The target is a nuclear transport factor 2 family protein from Lactobacillales, possibly a single domain of it. Its binding site spans strands, loops and part of a helix, mixing aromatic and other nonpolar side chains with polar and charged ones.

Target sequence: MTEQLLEKHFRQVNRAMVDQDIDTLEVLLDKEMSLIHMTGYVQPKAEWLADIASGQMSYFSSTHEKVENVKIEGNRAKMTSYDLVEASIWGSTRHTWRLKMDVHFEKKDGDWKIVKQIASTF

Starting design, a helical minibinder of 63 residues: MKKYNLTESQKDAILFIEAFLRKMVETYGFTVDEEAYEEYVEKVVNGASPEELLEALKKILKQ

The predicted pose of the binder on its target:
């Protein structure tokens, strides 16, 4: 139940990023969420959303493969998601990245929010 | 960039670093140290740790 909710939550984030649905992303992501890229660069939520809105990060599709290593401890949770994400990133050619995402959640006011996403490849 | 015998994961990492460097130059006005970039790519190919990659990345970007 909670594991399925967390997976659904992350899939909603991926759908919103593909749709450029900034309003939904604002709700699903914690105010201080950061996206840590595979280079180690820590991208703040506001920058990530601005890049999506401007098209500097253009997401064309997201295919969910699986989730594993789900841990839930009180108001904190984390999981690893494997997704194929087709995107053009900061002027790159359109490419499908094989993303291994370590996703961290905190439950705030009865709602789970993503507080951190750590990207690597698989 | 030299041609390496790369895994798919390594190809993805190298494509991403190229995009990342473009953002840093265009958005924040960094300049790229070409020798440090080549060292970074070599570390990716050789399976360097995330900590090593972060330190190597810092050498690439100068303002």
């Amino acid at each position: 139940m909670t594991e399925q909710l967390l997976e659904k939550h992350f899939r909603q984030v991926n759908r919103a990023m593909v749709d450029q649905d900034i309003d939904t992303l604002e709700v699903l992501l914690d105010k201080e969420m950061s996206l840590i890229h595979m280079t180690g660069y820590v991208q703040p939520k506001a920058e990530w959303l601005a890049d999506i809105a401007s098209g500097q990060m253009s997401y064309f599709s997201s295919t969910h493969e699986k989730v594993e290593n789900v841990k839930i401890e009180g108001n904190r949770a984390k999981m690893t998601s494997y997704d194929l994400v087709e995107a053009s990133i900061w002027g790159s050619t359109r490419h499908t990245w094989r993303l291994k995402m370590d996703v961290h959640f905190e439950k705030k006011d009865g709602d789970w929010k993503i507080v951190k996403q750590i990207a690597s490849t698989f | 960039m030299k041609k390496y015998n790369l895994t798919e994961s390594q190809k993805d990492a190298i494509l991403f670093i190229e995009a990342f460097l473009r953002k840093m130059v265009e958005t924040y006005g960094f300049t790229v140290d070409e020798e440090a970039y080549e060292e970074y790519v070599e570390k990716v190919v050789n399976g360097a740790s995330p900590e090593e990659l972060l330190e190597a990345l810092k050498k690439i970007l100068k303002q």

All structures and outcomes here are computed, not measured.

## Variant 1

Problem: The binder's Asp12 hydrogen-bonds to the target's His95, Trp97 and Arg98, and its Tyr28 to Glu47. How does D12Y/Y28S fare?

Solution: It ranks far lower than the start, with no reliable pose. Either replacement could disrupt hydrogen bonding.

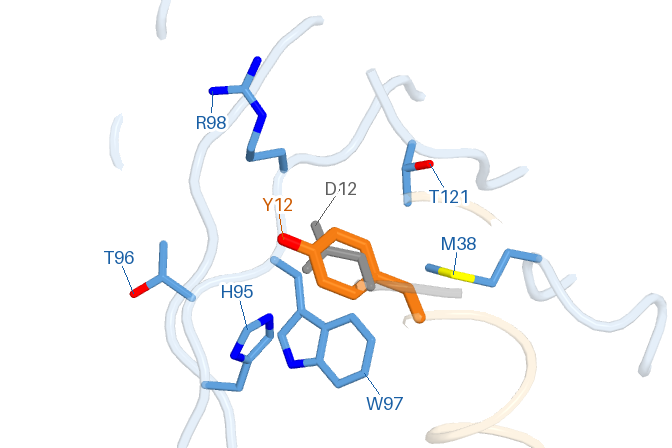
D12Y near His95, Trp97 and Arg98, with the old side chain gray, the new one orange and target residues blue. These views use one predicted model apiece and draw its polar contacts as dashes; the description keeps to bonds found in a majority of the models.

## Variant 2

Problem: Binder Ser9 hydrogen-bonds to target Thr121, while Ala13 grazes Met38 and Thr121. What does S9I/A13H do?

Solution: The ranking hardly moves, so the start stays. Ile9 meets target Phe122 and His13 meets Met38, but this packing may only offset lost hydrogen bonds.

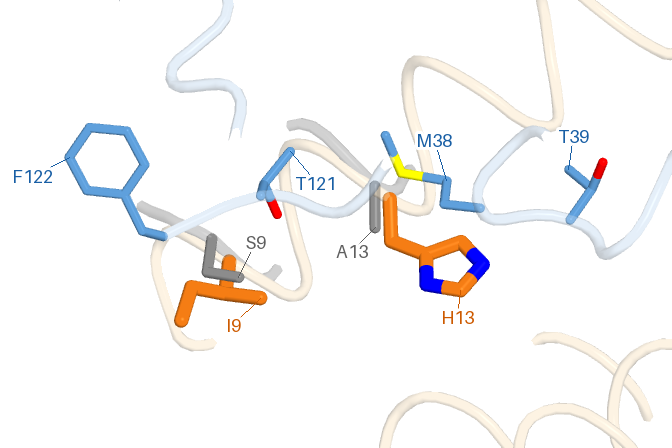
S9I/A13H beside target Met38, Thr121 and Phe122.

## Variant 3

Problem: Binder Leu15 rests on target His95, and Phe16 on His37, Met38, Thr39 and Trp90. What follows from L15S/F16M?

Solution: The variant comes out behind in the prediction, without a dependable pose. Polar serine and flexible methionine may pack less well, though their effects cannot be separated.

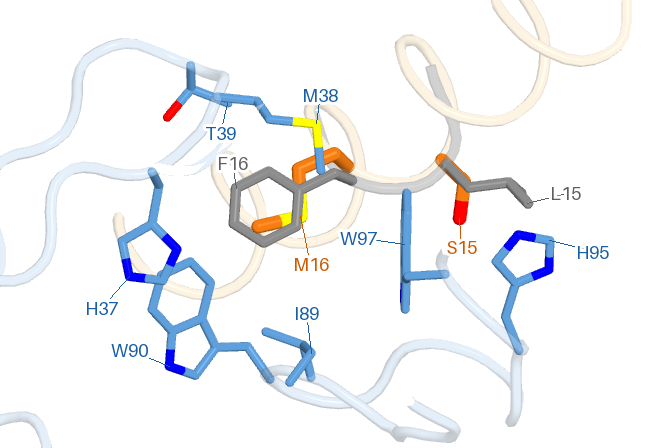
L15S/F16M among target Met38, Trp90 and His95.

## Variant 4

Problem: Binder Ala19 lies against target Ile89 and Trp90. How does A19F compare?

Solution: It is inferior by the score, and its placement is uncertain. A ring probably overfills space that suits a methyl group.

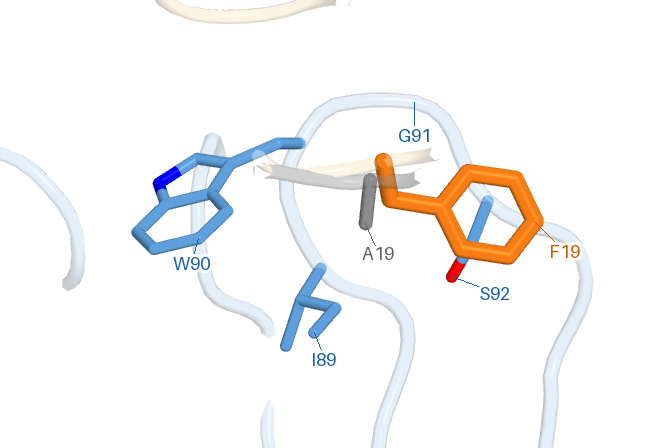
A19F next to target Ile89 and Trp90.

## Variant 5

Problem: Binder Phe16 contacts the target's His37, Met38, Thr39 and Trp90. What happens with F16L alone?

Solution: Binding is predicted to be tighter, and this becomes the running best. Leu16 keeps Met38 and Thr39, leaves His37 and Trp90, and reaches Trp97. The smaller, branched side chain seems to fit better, although the binder's Ser9 and Asp12 give up some hydrogen bonding.

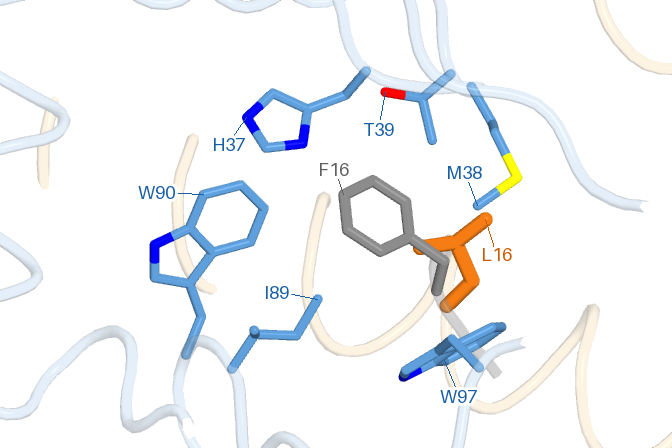
F16L amid target Met38, Thr39, Trp90 and Trp97.

## Variant 6

Problem: Binder Phe20 covers target Thr39 and Tyr41. What is the effect of F20G?

Solution: It ranks far below the running best and finds no convincing pose. Glycine removes the ring's packing and may also loosen the helix.

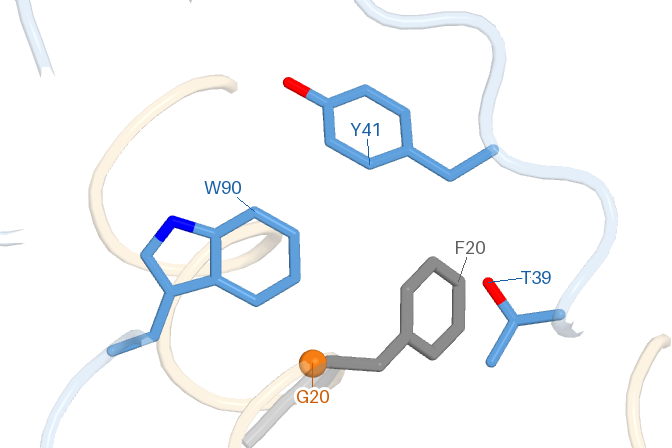
F20G, laid onto the earlier pose, by target Thr39, Tyr41 and Trp90.

## Variant 7

Problem: In the binder's third helix, Pro50 has no consistent target contact and Leu57 touches Thr39. Where does P50L/L57Y land?

Solution: It ranks lower. Tyr57 still touches Thr39, and Leu50 only brushes Met38 and Thr121. Binder Lys23 and Tyr28 stop packing against target Tyr41, but packing is gained elsewhere, so the contacts give no clear explanation.

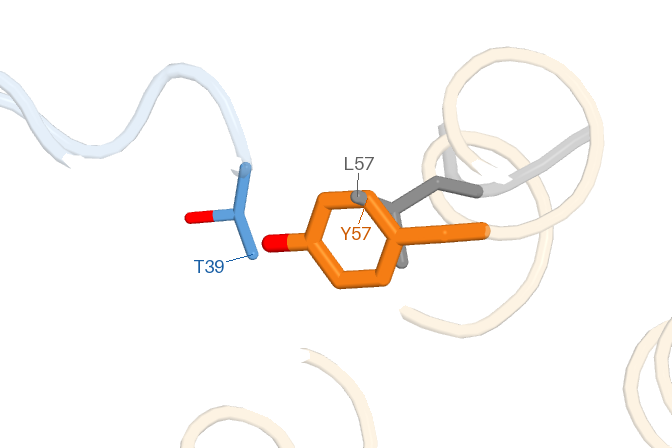
L57Y beside target Thr39.

## Variant 8

Problem: Binder Ser9 now lacks a steady partner, while Lys23 forms salt bridges with target Glu47 and Asp51 and leans on Tyr41 and Trp90. What about S9N/K23Y?

Solution: The prediction puts it far behind, with no trustworthy pose. Tyrosine cannot make those salt bridges, but this pair does not reveal the cause.

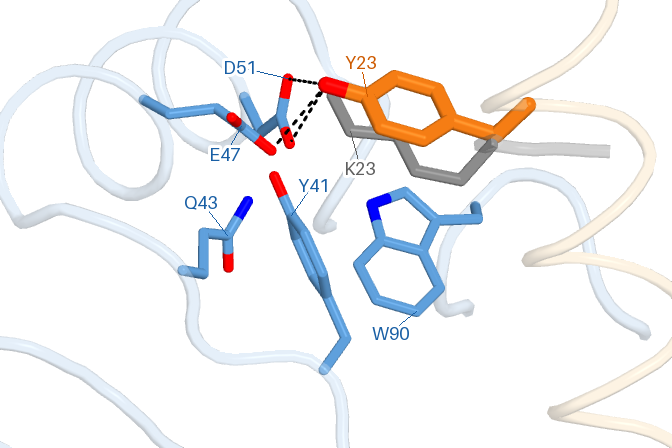
K23Y near target Tyr41, Glu47, Asp51 and Trp90.

## Variant 9

Problem: Alongside Lys23 and its salt bridges, binder Tyr28 hydrogen-bonds to target Tyr41 and Glu47. How does K23F/Y28A do?

Solution: Predicted binding is much weaker, and the pose is unresolved. Removing both polar side chains may leave this patch without an anchor.

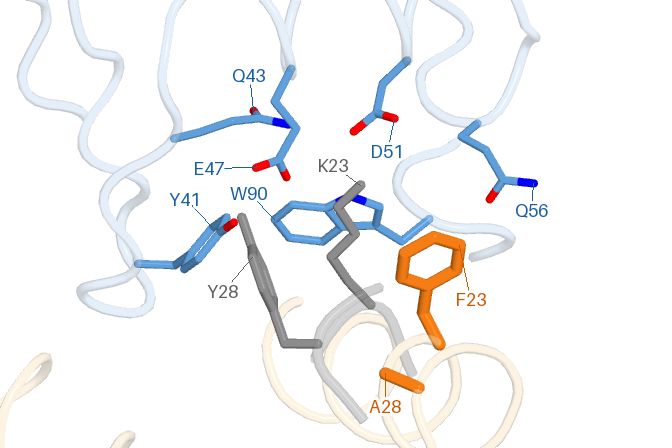
K23F/Y28A facing target Tyr41, Glu47 and Asp51.

## Variant 10

Problem: Binder Ala19 touches target Ile89 and Trp90, and Tyr28 engages Tyr41 and Glu47. What comes of A19E/Y28R?

Solution: It is far inferior by the score, with no settled pose. Glutamate plausibly brings bulk and charge into a snug nonpolar spot, though losing Tyr28 could matter too.

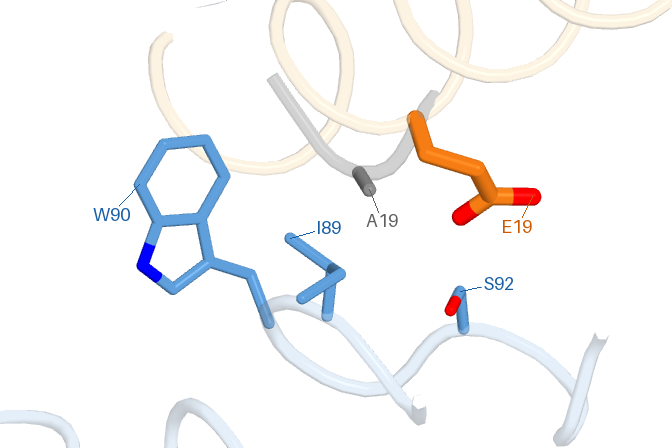
A19E against target Ile89, Trp90 and Ser92.

## Variant 11

Problem: Binder Ala13 makes no lasting contact, and Lys23 still pairs with target Glu47 and Asp51. What does A13I/K23Y give?

Solution: It comes out ahead in the prediction and becomes the running best. The pose shifts: Ile13 packs against target Met38, and Tyr23 against Gln56 and Trp90. Binder Leu16 takes over Ile89 and Trp90 from Ala19, and Ser9 regains its hydrogen bond to Thr121.

The new packing apparently outweighs the lost salt bridges. Since K23Y also appears in variant 8, its effect seems to depend on the accompanying replacement.

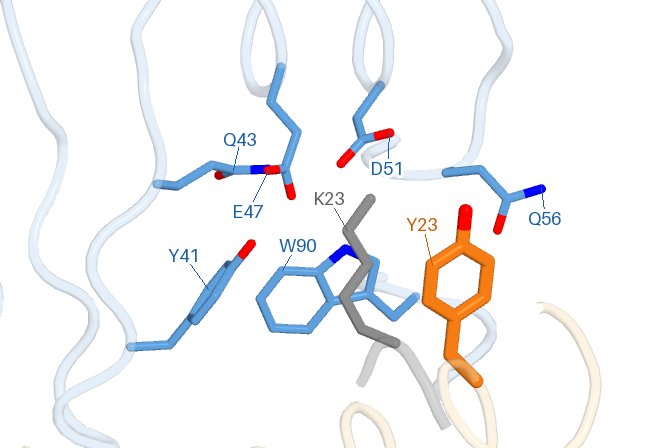
K23Y with target Glu47, Asp51, Gln56 and Trp90.

## Variant 12

Problem: Binder Ser9 hydrogen-bonds to target Thr121, and Ile17 sits on Thr39. How does S9N/I17L rank?

Solution: Far higher, making it the running best. Asn9 hydrogen-bonds to both Arg98 and Thr121, binder Asp12 gains a salt bridge to Arg98, and Leu17 only skims Thr39. The polar network is a plausible cause, though neither replacement is tested alone.

S9N and K23Y, far behind as a pair in variant 8, now coexist with Ile13 and Leu17, so context evidently matters.

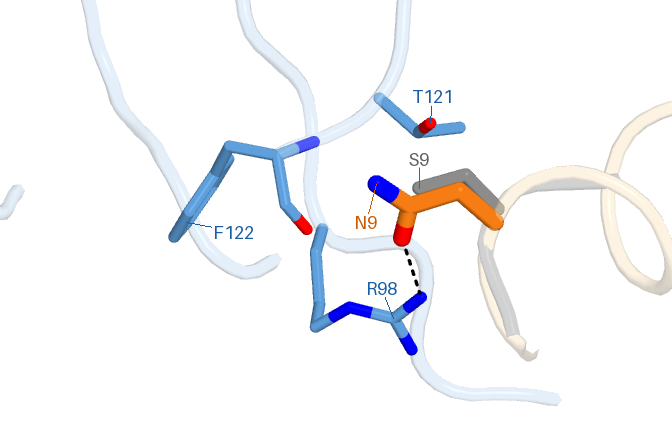
S9N beside target Arg98 and Thr121.

## Variant 13

Problem: Binder Asp12 hydrogen-bonds to target His95, packs against Trp97 and pairs with Arg98. What does D12H do?

Solution: It is predicted to bind far more weakly, and no firm pose emerges. Histidine is larger and lacks the negative charge, so it probably fits poorly beside Arg98.

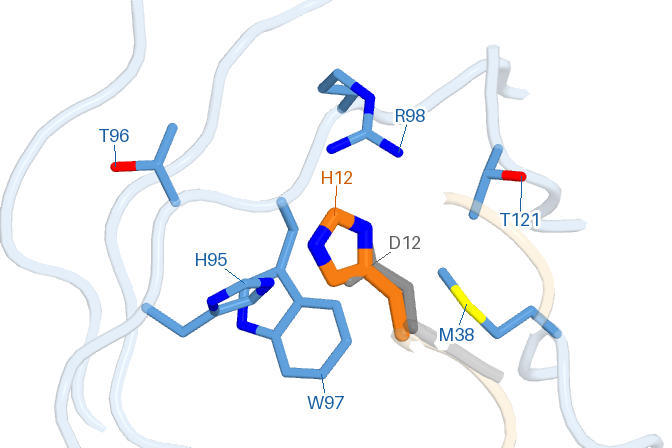
D12H, laid onto the earlier pose, near target His95, Trp97 and Arg98.

## Variant 14

Problem: Neither Glu18 in the binder's first helix nor Glu42 in its second touches the target consistently. What about E18R/E42K?

Solution: The ranking is essentially level, and the running best stays. Neither new side chain makes a steady contact, which likely explains why the charge reversals are tolerated.

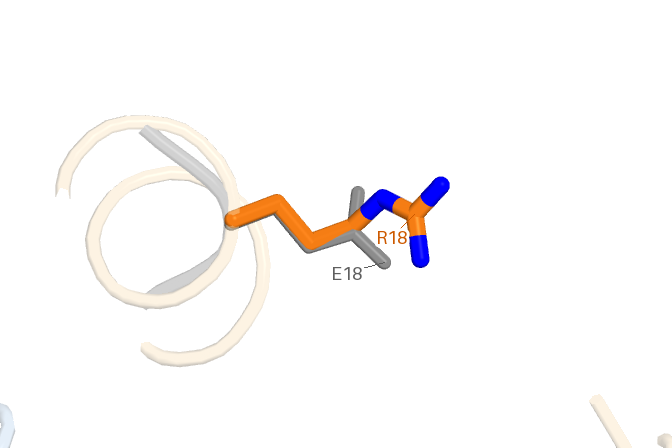
E18R, with no target residue close enough to draw.

## Variant 15

Problem: Binder Asn9 hydrogen-bonds to target Arg98 and Thr121. How does N9D compare?

Solution: It ranks much lower and lacks a credible pose. Aspartate might seem to suit Arg98, but it loses the amide's hydrogen-bond donor and adds a negative charge near the binder's Asp12. Either could upset the network.

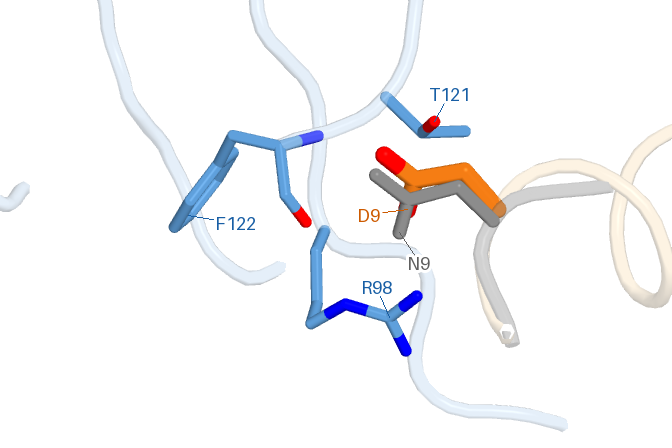
N9D, laid onto the earlier pose, by target Arg98 and Thr121.

## Variant 16

Problem: Binder Asp12 contacts target His95, Trp97 and Arg98. What happens with D12N?

Solution: The variant falls behind in the prediction. Asn12 keeps His95 and Trp97, but the salt bridge disappears, as does Asn9's hydrogen bond to Arg98. With shape nearly preserved, the charge appears to be what matters.

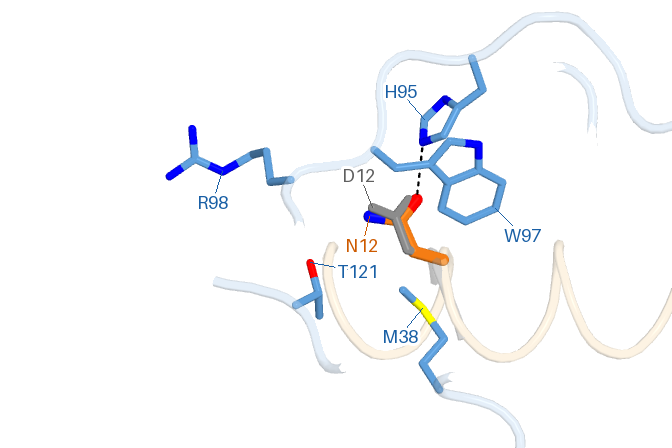
D12N among target His95, Trp97 and Arg98.

## What the target wants

The best design overall is variant 12, carrying S9N/A13I/F16L/I17L/K23Y. It ranks far above the start, and its interface is modelled with confidence.

Final sequence: MKKYNLTENQKDIILLLEAFLRYMVETYGFTVDEEAYEEYVEKVVNGASPEELLEALKKILKQ

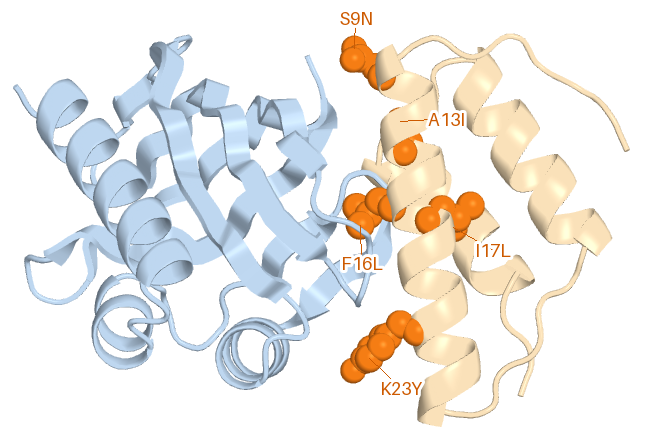
The final complex, with the target pale blue, the binder pale orange and side chains that differ from the start as orange spheres.

The predictions favor a first helix with a precise polar anchor: a neutral amide at binder position 9 for target Arg98 and Thr121, and a small acid at 12 for His95 and Arg98.

Further along, they favor nonpolar packing, with leucine at 16 among the target's Met38, Thr39, Ile89, Trp90 and Trp97, and a ring at 20 against Tyr41 and Trp90. Binder Leu15 covers His95 and Trp97, while Ile13 and Tyr23, supported only as a pair, meet Met38 and Gln56/Trp90 respectively. From the other helices, Tyr40, Leu53, Leu54 and Leu57 contact the target stretch from Thr39 to Val42.

The predictions disfavor an acid at binder position 9, losing the charge at 12, glycine at 20 and, in the earlier pose, bulk at 19. Every variant replacing Tyr28 ranks far lower, but each carries another replacement, so its role remains uncertain.